# Fitting a nanobody to an archaeal acetyltransferase

How can a binder cover greasy side chains while also satisfying the charged and polar groups around them? This site on archaeal N-alpha-acetyltransferase 40 poses that problem, with tryptophan, phenylalanine and methionine lying close to acids, amides and a lysine. All structures and binding effects here are computed, not measured.

Target sequence: MKLHEALPKDFDFILKLTRQNMEKIVTKEWNADWEKDVEHNFVNMWKSQGEKKIIEVDNRSIGYVWFEQHPEKKEIFINSIQIVEQFQRNGLGTGVINWLLKEAMNRNLDFVRCVVQKNNLHAKKFFEKNKFEFIEETESGILVERKDMDINY

Starting nanobody: EVQLVESGGGLVQPGGSLRLSCAASGRAFSTYNMGWFRQAPGKGRELVASISKDGDVTYYPDSVEGRFTISRDNAKRMVYLQMNSLRAEDTAVYYCAASRTFFSPLYYDYWGQGTQVTVSS

Numbering is sequential along each chain, not an antibody scheme. Of the nanobody's three binding loops, CDR1 meets target Glu72 and Lys73, CDR2 lies against target Met45, and CDR3 reaches target Trp30, Trp66 and Ser140. Each variant is built on the best design so far, initially the starting nanobody, and compared with it.

## CDR2 and target Met45

Does p.Ser52Gln/p.Pro105Ser bring about stronger binding?

Prediction: No, binding weakens greatly. Binder Ser52 originally rests against target Met45, while binder Pro105 grazes target Asp37 and Asn41. The variant cannot be placed reliably, so its contacts offer no explanation.

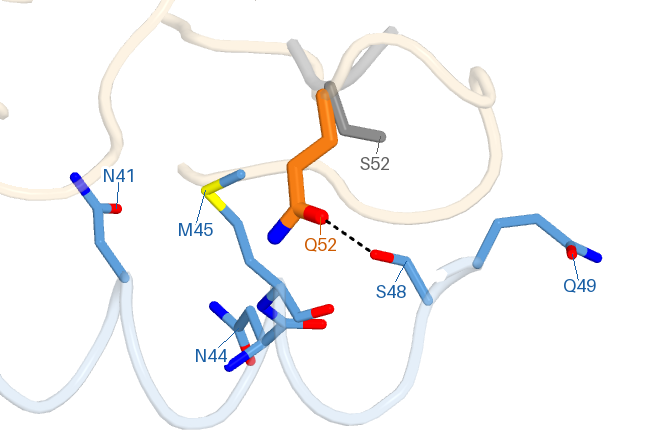
Binder p.Ser52Gln, with the old side chain gray, the new one orange, and target residues including Met45 and Gln49 blue. Only one of the repeated predictions is pictured each time, with dashes for its possible hydrogen bonds; the discussion ignores those that don't recur across predictions.

Would you tell a colleague that p.Ser52Phe/p.Tyr59Phe binds more poorly or more strongly?

Prediction: Far more poorly. Binder Tyr59, which only skims target His40, loses its hydroxyl, and a ring replaces the small serine beside target Met45. Crowding is plausible, but there is no dependable model of the complex to check.

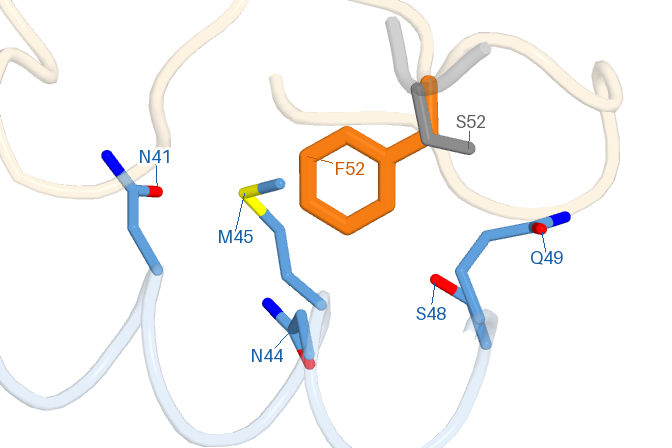
Binder p.Ser52Phe near target Asn44, Met45 and Ser48.

In brief, what is the expected effect of p.Ser30Ile/p.Ser52Arg?

Prediction: Much weaker binding. Isoleucine lacks the hydroxyl of binder Ser30, which hydrogen-bonds to target Glu72, and arginine adds length and charge beside target Met45. Either could hurt, and the resulting arrangement is uncertain.

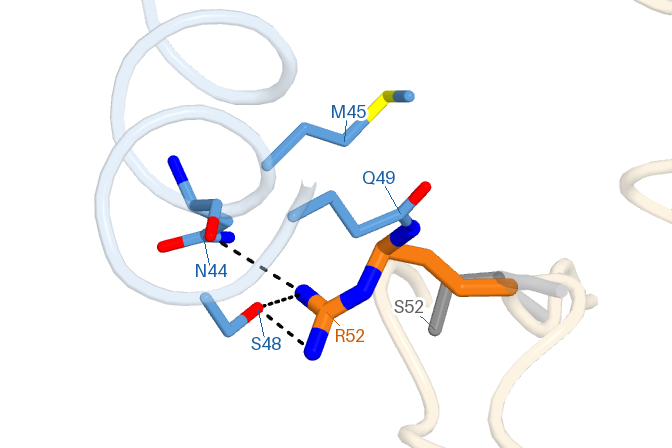
Binder p.Ser52Arg near target Met45, Ser48 and Gln49.

## CDR3 and the target's aromatic residues

Should p.Phe103Tyr/p.Pro105Gly be adopted or avoided?

Prediction: Avoided, as binding drops. Binder Phe103 lies against target Thr18, Met22, Phe42 and Ser80, whereas tyrosine meets target Met22, Val26 and Trp30. Binder Gly105 makes no lasting contact. The hydroxyl may redirect the ring, or glycine may loosen the loop.

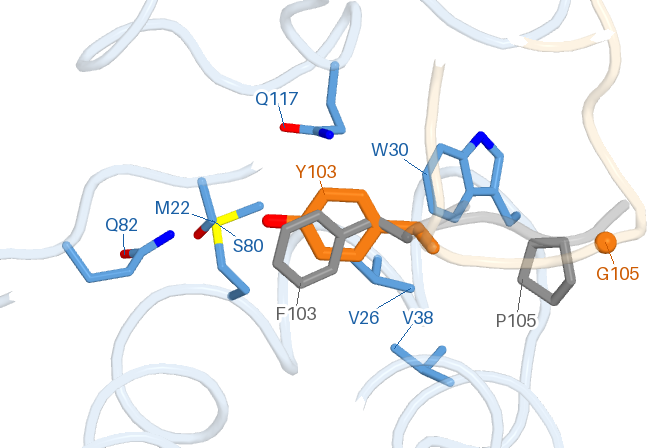
Binder p.Phe103Tyr/p.Pro105Gly with target Met22, Val26, Trp30 and Ser80.

Does p.Leu106Tyr/p.Tyr108Gly strengthen binding?

Prediction: Yes, and both substitutions carry forward. Binder Leu106 only brushes target Trp30, but Tyr106 rests on target Ala32 and Asp37 and hydrogen-bonds to the latter. Binder position 108 stays marginal near target Glu139, while binder Phe103 gains target Trp30. A ring with a polar tip plausibly suits this acidic spot, though glycine may contribute too.

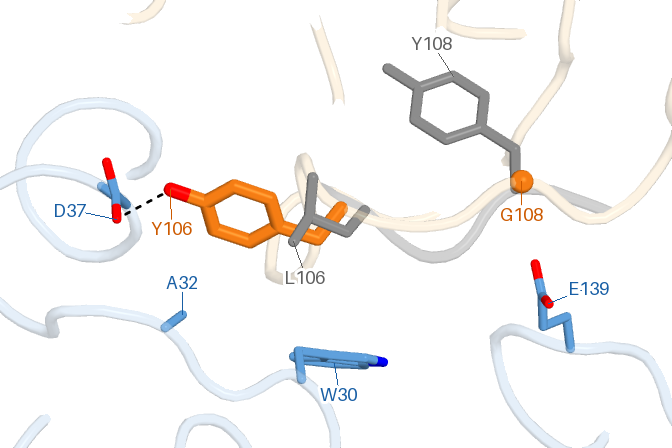
Binder p.Leu106Tyr/p.Tyr108Gly with target Trp30, Ala32, Asp37 and Glu139.

A colleague asks how p.Ser52Val/p.Phe102Tyr compares with the best design so far: what is your opinion?

Prediction: It binds more poorly. Binder Val52 still touches target Met45, now joined by binder Asn33. Binder Tyr102 keeps its backbone hydrogen bond to target Asn41 and its packing on target Met45, Trp66 and Asn79, adding target Phe42 and a hydrogen bond to target Ser80. These richer contacts do not explain the loss.

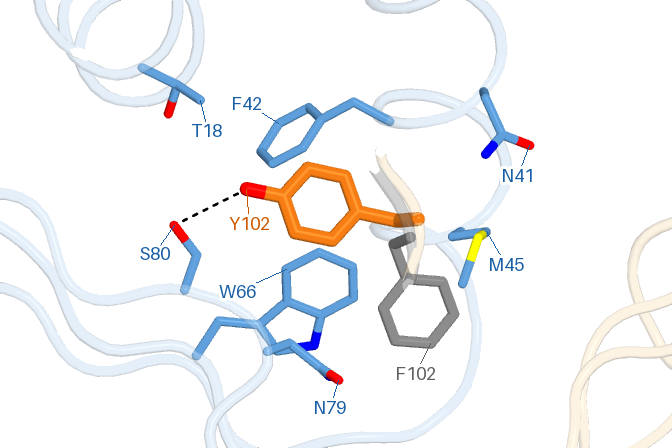
Binder p.Phe102Tyr among target Phe42, Met45, Trp66 and Ser80.

What effect would you report for p.Ser52Val/p.Tyr107Trp?

Prediction: Diminished binding. Binder position 52 trades target Met45 for Gln49, and binder position 107 leaves target Trp30, Glu139 and Ser140 for Asn41. Although binder Phe103 gains target Trp34, the larger ring at 107 may not fit where tyrosine does.

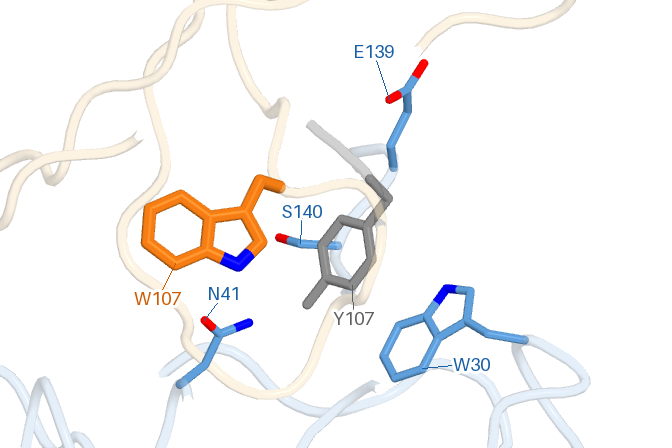
Binder p.Tyr107Trp with target Trp30, Asn41, Glu139 and Ser140.

Is p.Ser52Leu/p.Tyr107Val one to take or to avoid?

Prediction: It is about neutral, and is not retained. Binder Leu52 keeps target Met45, and binder Val107 keeps target Trp30, Glu139 and Ser140, although binder Phe103 loses target Trp30. This suggests that position 107 needs no ring, and that size alone does not decide what position 52 tolerates.

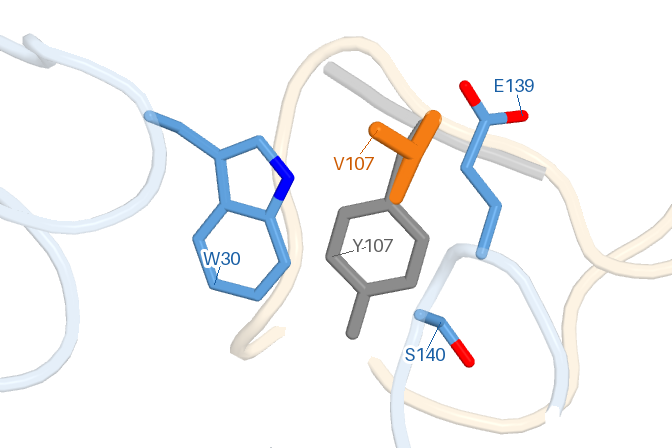
Binder p.Tyr107Val beside target Trp30, Glu139 and Ser140.

## The polar rim

Does p.Val57Ile/p.Gly108Glu make binding stronger?

Prediction: No, it becomes far weaker. Binder position 57 keeps target Asn44 but exchanges target Met45 for Ser48. Binder Glu108, like glycine, scarcely reaches target Glu139 and Ser140. Binder Pro105 gains target Val38, but binder Asp109 loses its hydrogen bond to the backbone of target Ser140. Repulsion between the glutamates may contribute.

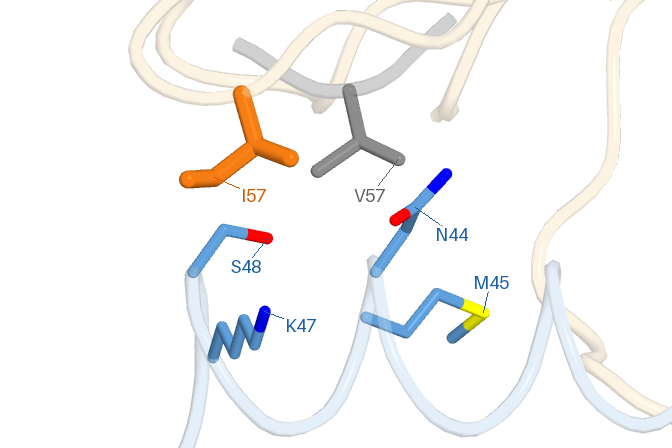
Binder p.Val57Ile beside target Asn44, Met45 and Ser48.

How would you assess p.Tyr32Lys/p.Asp109Gln for a colleague?

Prediction: It binds much more poorly. Binder Tyr32 hydrogen-bonds to target Lys73, and binder Asp109 to target Thr138 and Ser140. The variant has no trustworthy placement, but lysine could repel target Lys73, and glutamine could disturb the aspartate's bonding network.

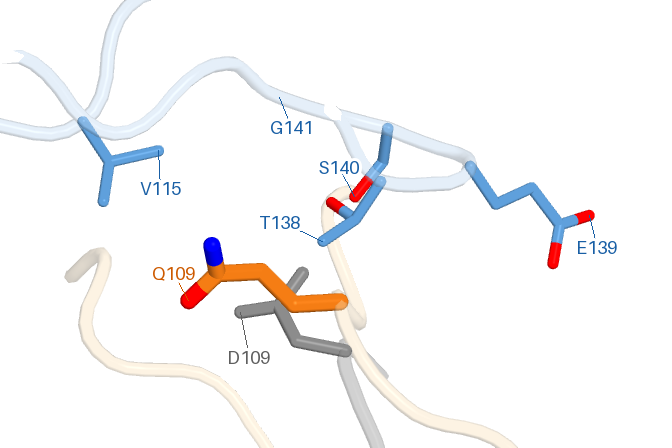
Binder p.Asp109Gln near target Thr138, Glu139 and Ser140.

What should we expect from p.Ser30Trp/p.Ser52Arg?

Prediction: A large loss of binding. Two compact binder serines, contacting target Glu72 and Met45, give way to bulky residues, and no reliable arrangement emerges. Both Arg52 variants also alter binder Ser30, so arginine cannot take the blame alone.

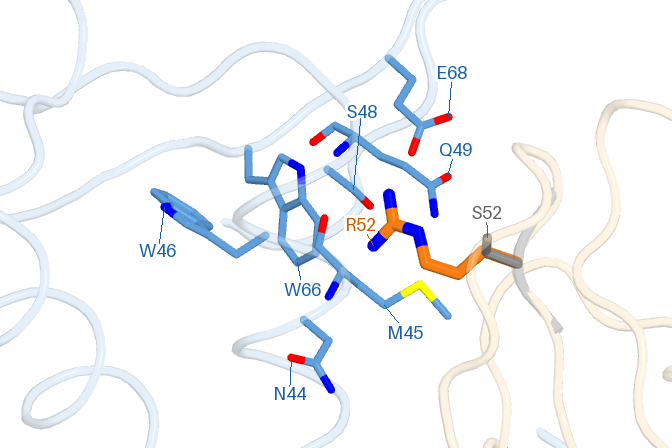
Binder p.Ser52Arg, overlaid on the earlier design's pose, near target Met45, Trp46, Trp66 and Glu68.

Should a designer accept or avoid p.Tyr32Ile/p.Ser99Val?

Prediction: Avoid it, as binding falls sharply. An isoleucine side chain cannot reproduce binder Tyr32's hydrogen bond to target Lys73, while binder Ser99 only grazes target Ser140. Losing that bond is a possible cause, but the new complex is too uncertain to tell.

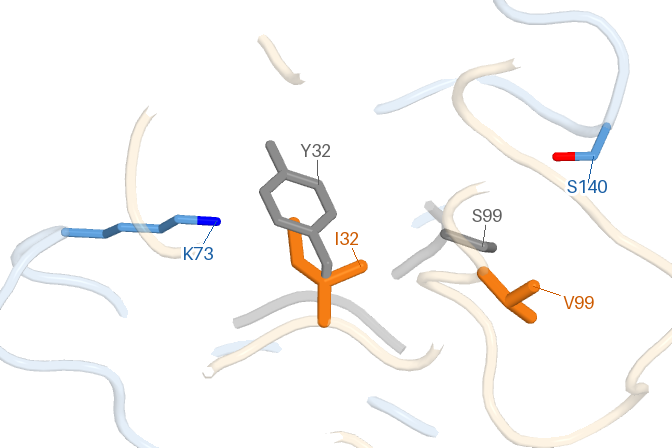
Binder p.Tyr32Ile/p.Ser99Val with target Lys73 and Ser140.

## Along the target's helices

Does p.Ser104Met/p.Tyr107Ala lead to stronger binding?

Prediction: Yes, and this becomes the best design so far. Binder Met104 gives up serine's contact with target Trp30, while binder Ala107 retains target Trp30, Glu139 and Ser140. Binder Tyr106 exchanges its earlier bond to target Asp37 for hydrogen bonds to the backbone of target Asp37 and Val38. Perhaps the pair lets the loop settle differently.

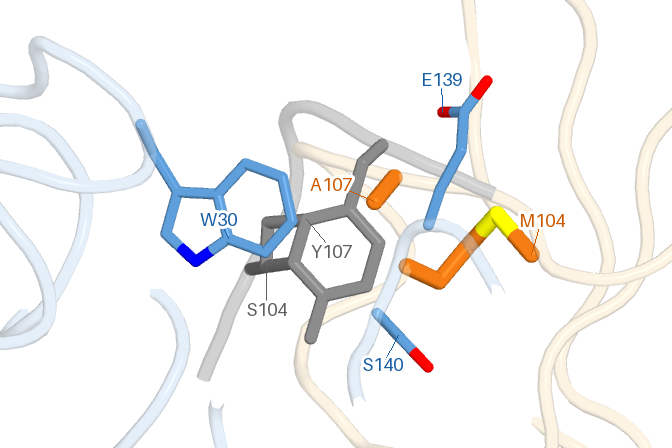
Binder p.Ser104Met/p.Tyr107Ala with target Trp30, Glu139 and Ser140.

If a colleague proposes p.Lys53Thr/p.Phe102Val, what binding do you anticipate?

Prediction: Weaker binding. Binder position 53 swaps a salt bridge with target Glu68 for a hydrogen bond to target Gln49. Binder Val102 keeps target Met45, Trp66 and Asn79 but loses target Phe42 and the bond to target Asn41. Binder Ser52 and Thr101 also lose packing. Binder Phe103 gains target Thr18, Met22 and Phe42, apparently without making up the difference.

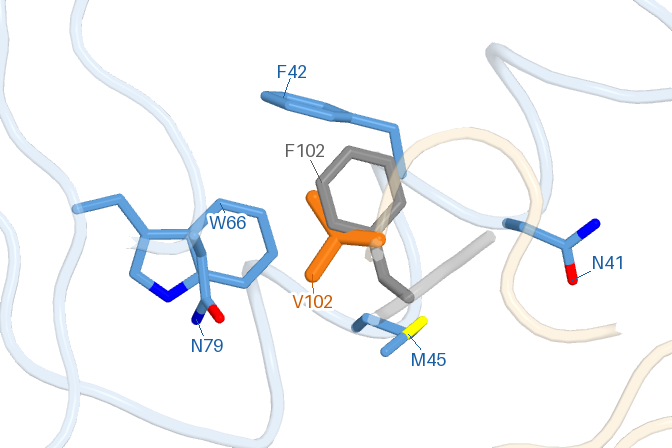
Binder p.Phe102Val among target Asn41, Phe42, Met45 and Trp66.

For a short report, what is the expected effect of p.Asp54Asn/p.Pro105Arg?

Prediction: Enhanced binding, so both are kept. Binder Asn54 remains peripheral near target Ser48. Binder Arg105 preserves proline's contact with target Asn41 and hydrogen-bonds to the backbone of target Asp37, as binder Tyr106 ceases to do so. Binder Glu1 gains a salt bridge with target Lys73. Both substitutions make the binder more positive, which may suit this acid-rich site.

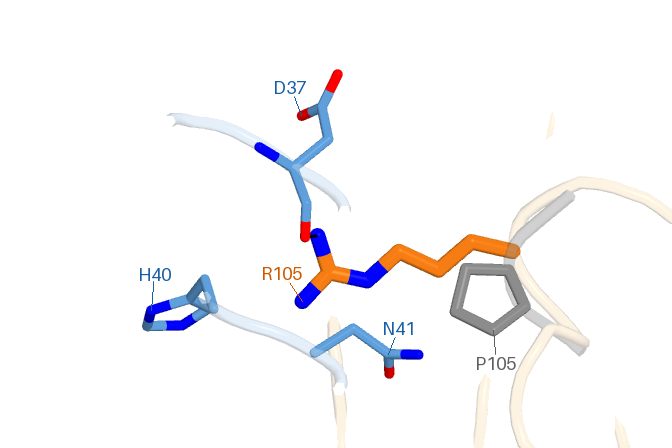
Binder p.Pro105Arg beside target Asp37, His40 and Asn41.

## The whole interface

The overall best design carries p.Asp54Asn/p.Ser104Met/p.Pro105Arg/p.Leu106Tyr/p.Tyr107Ala/p.Tyr108Gly. It is predicted to bind far better than the starting nanobody, with a confidently modelled interface.

Final sequence: EVQLVESGGGLVQPGGSLRLSCAASGRAFSTYNMGWFRQAPGKGRELVASISKNGDVTYYPDSVEGRFTISRDNAKRMVYLQMNSLRAEDTAVYYCAASRTFFMRYAGDYWGQGTQVTVSS

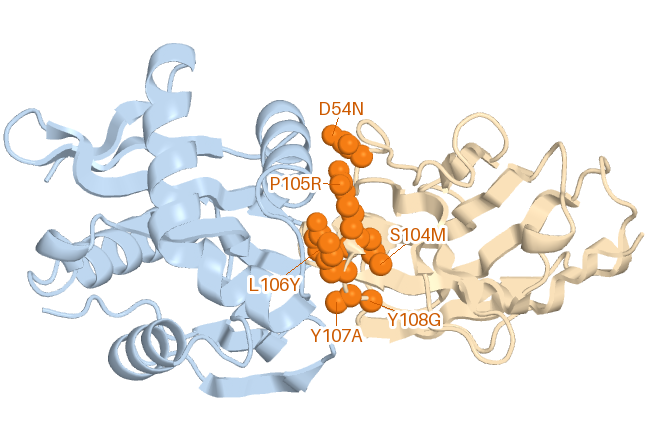
The final complex, with the target pale blue, the binder pale orange and the substituted side chains as orange spheres.

The predictions favor an aromatic center in the binder: Phe102 against target Phe42, Met45 and Trp66, Phe103 against target Val26 and Trp30, and Tyr106 between target Trp30 and Asp37. Nearby they favor binder Arg105 and small residues at 107 and 108, alongside Met104 and Asn54, although each arrives as half of a pair.

At the rim, the favored designs preserve polar partners: binder Ser30 with target Glu72, binder Tyr32 with target Lys73, binder Lys53 with target Glu68, and binder Asp109 with target Thr138 and Ser140. They also keep binder Ser52 and Val57 against target Met45.

With the same caution about paired substitutions, the predictions favor a binder that avoids glutamine, phenylalanine, arginine or valine at 52, tryptophan at 107, glutamate at 108, and the tested replacements for either central phenylalanine.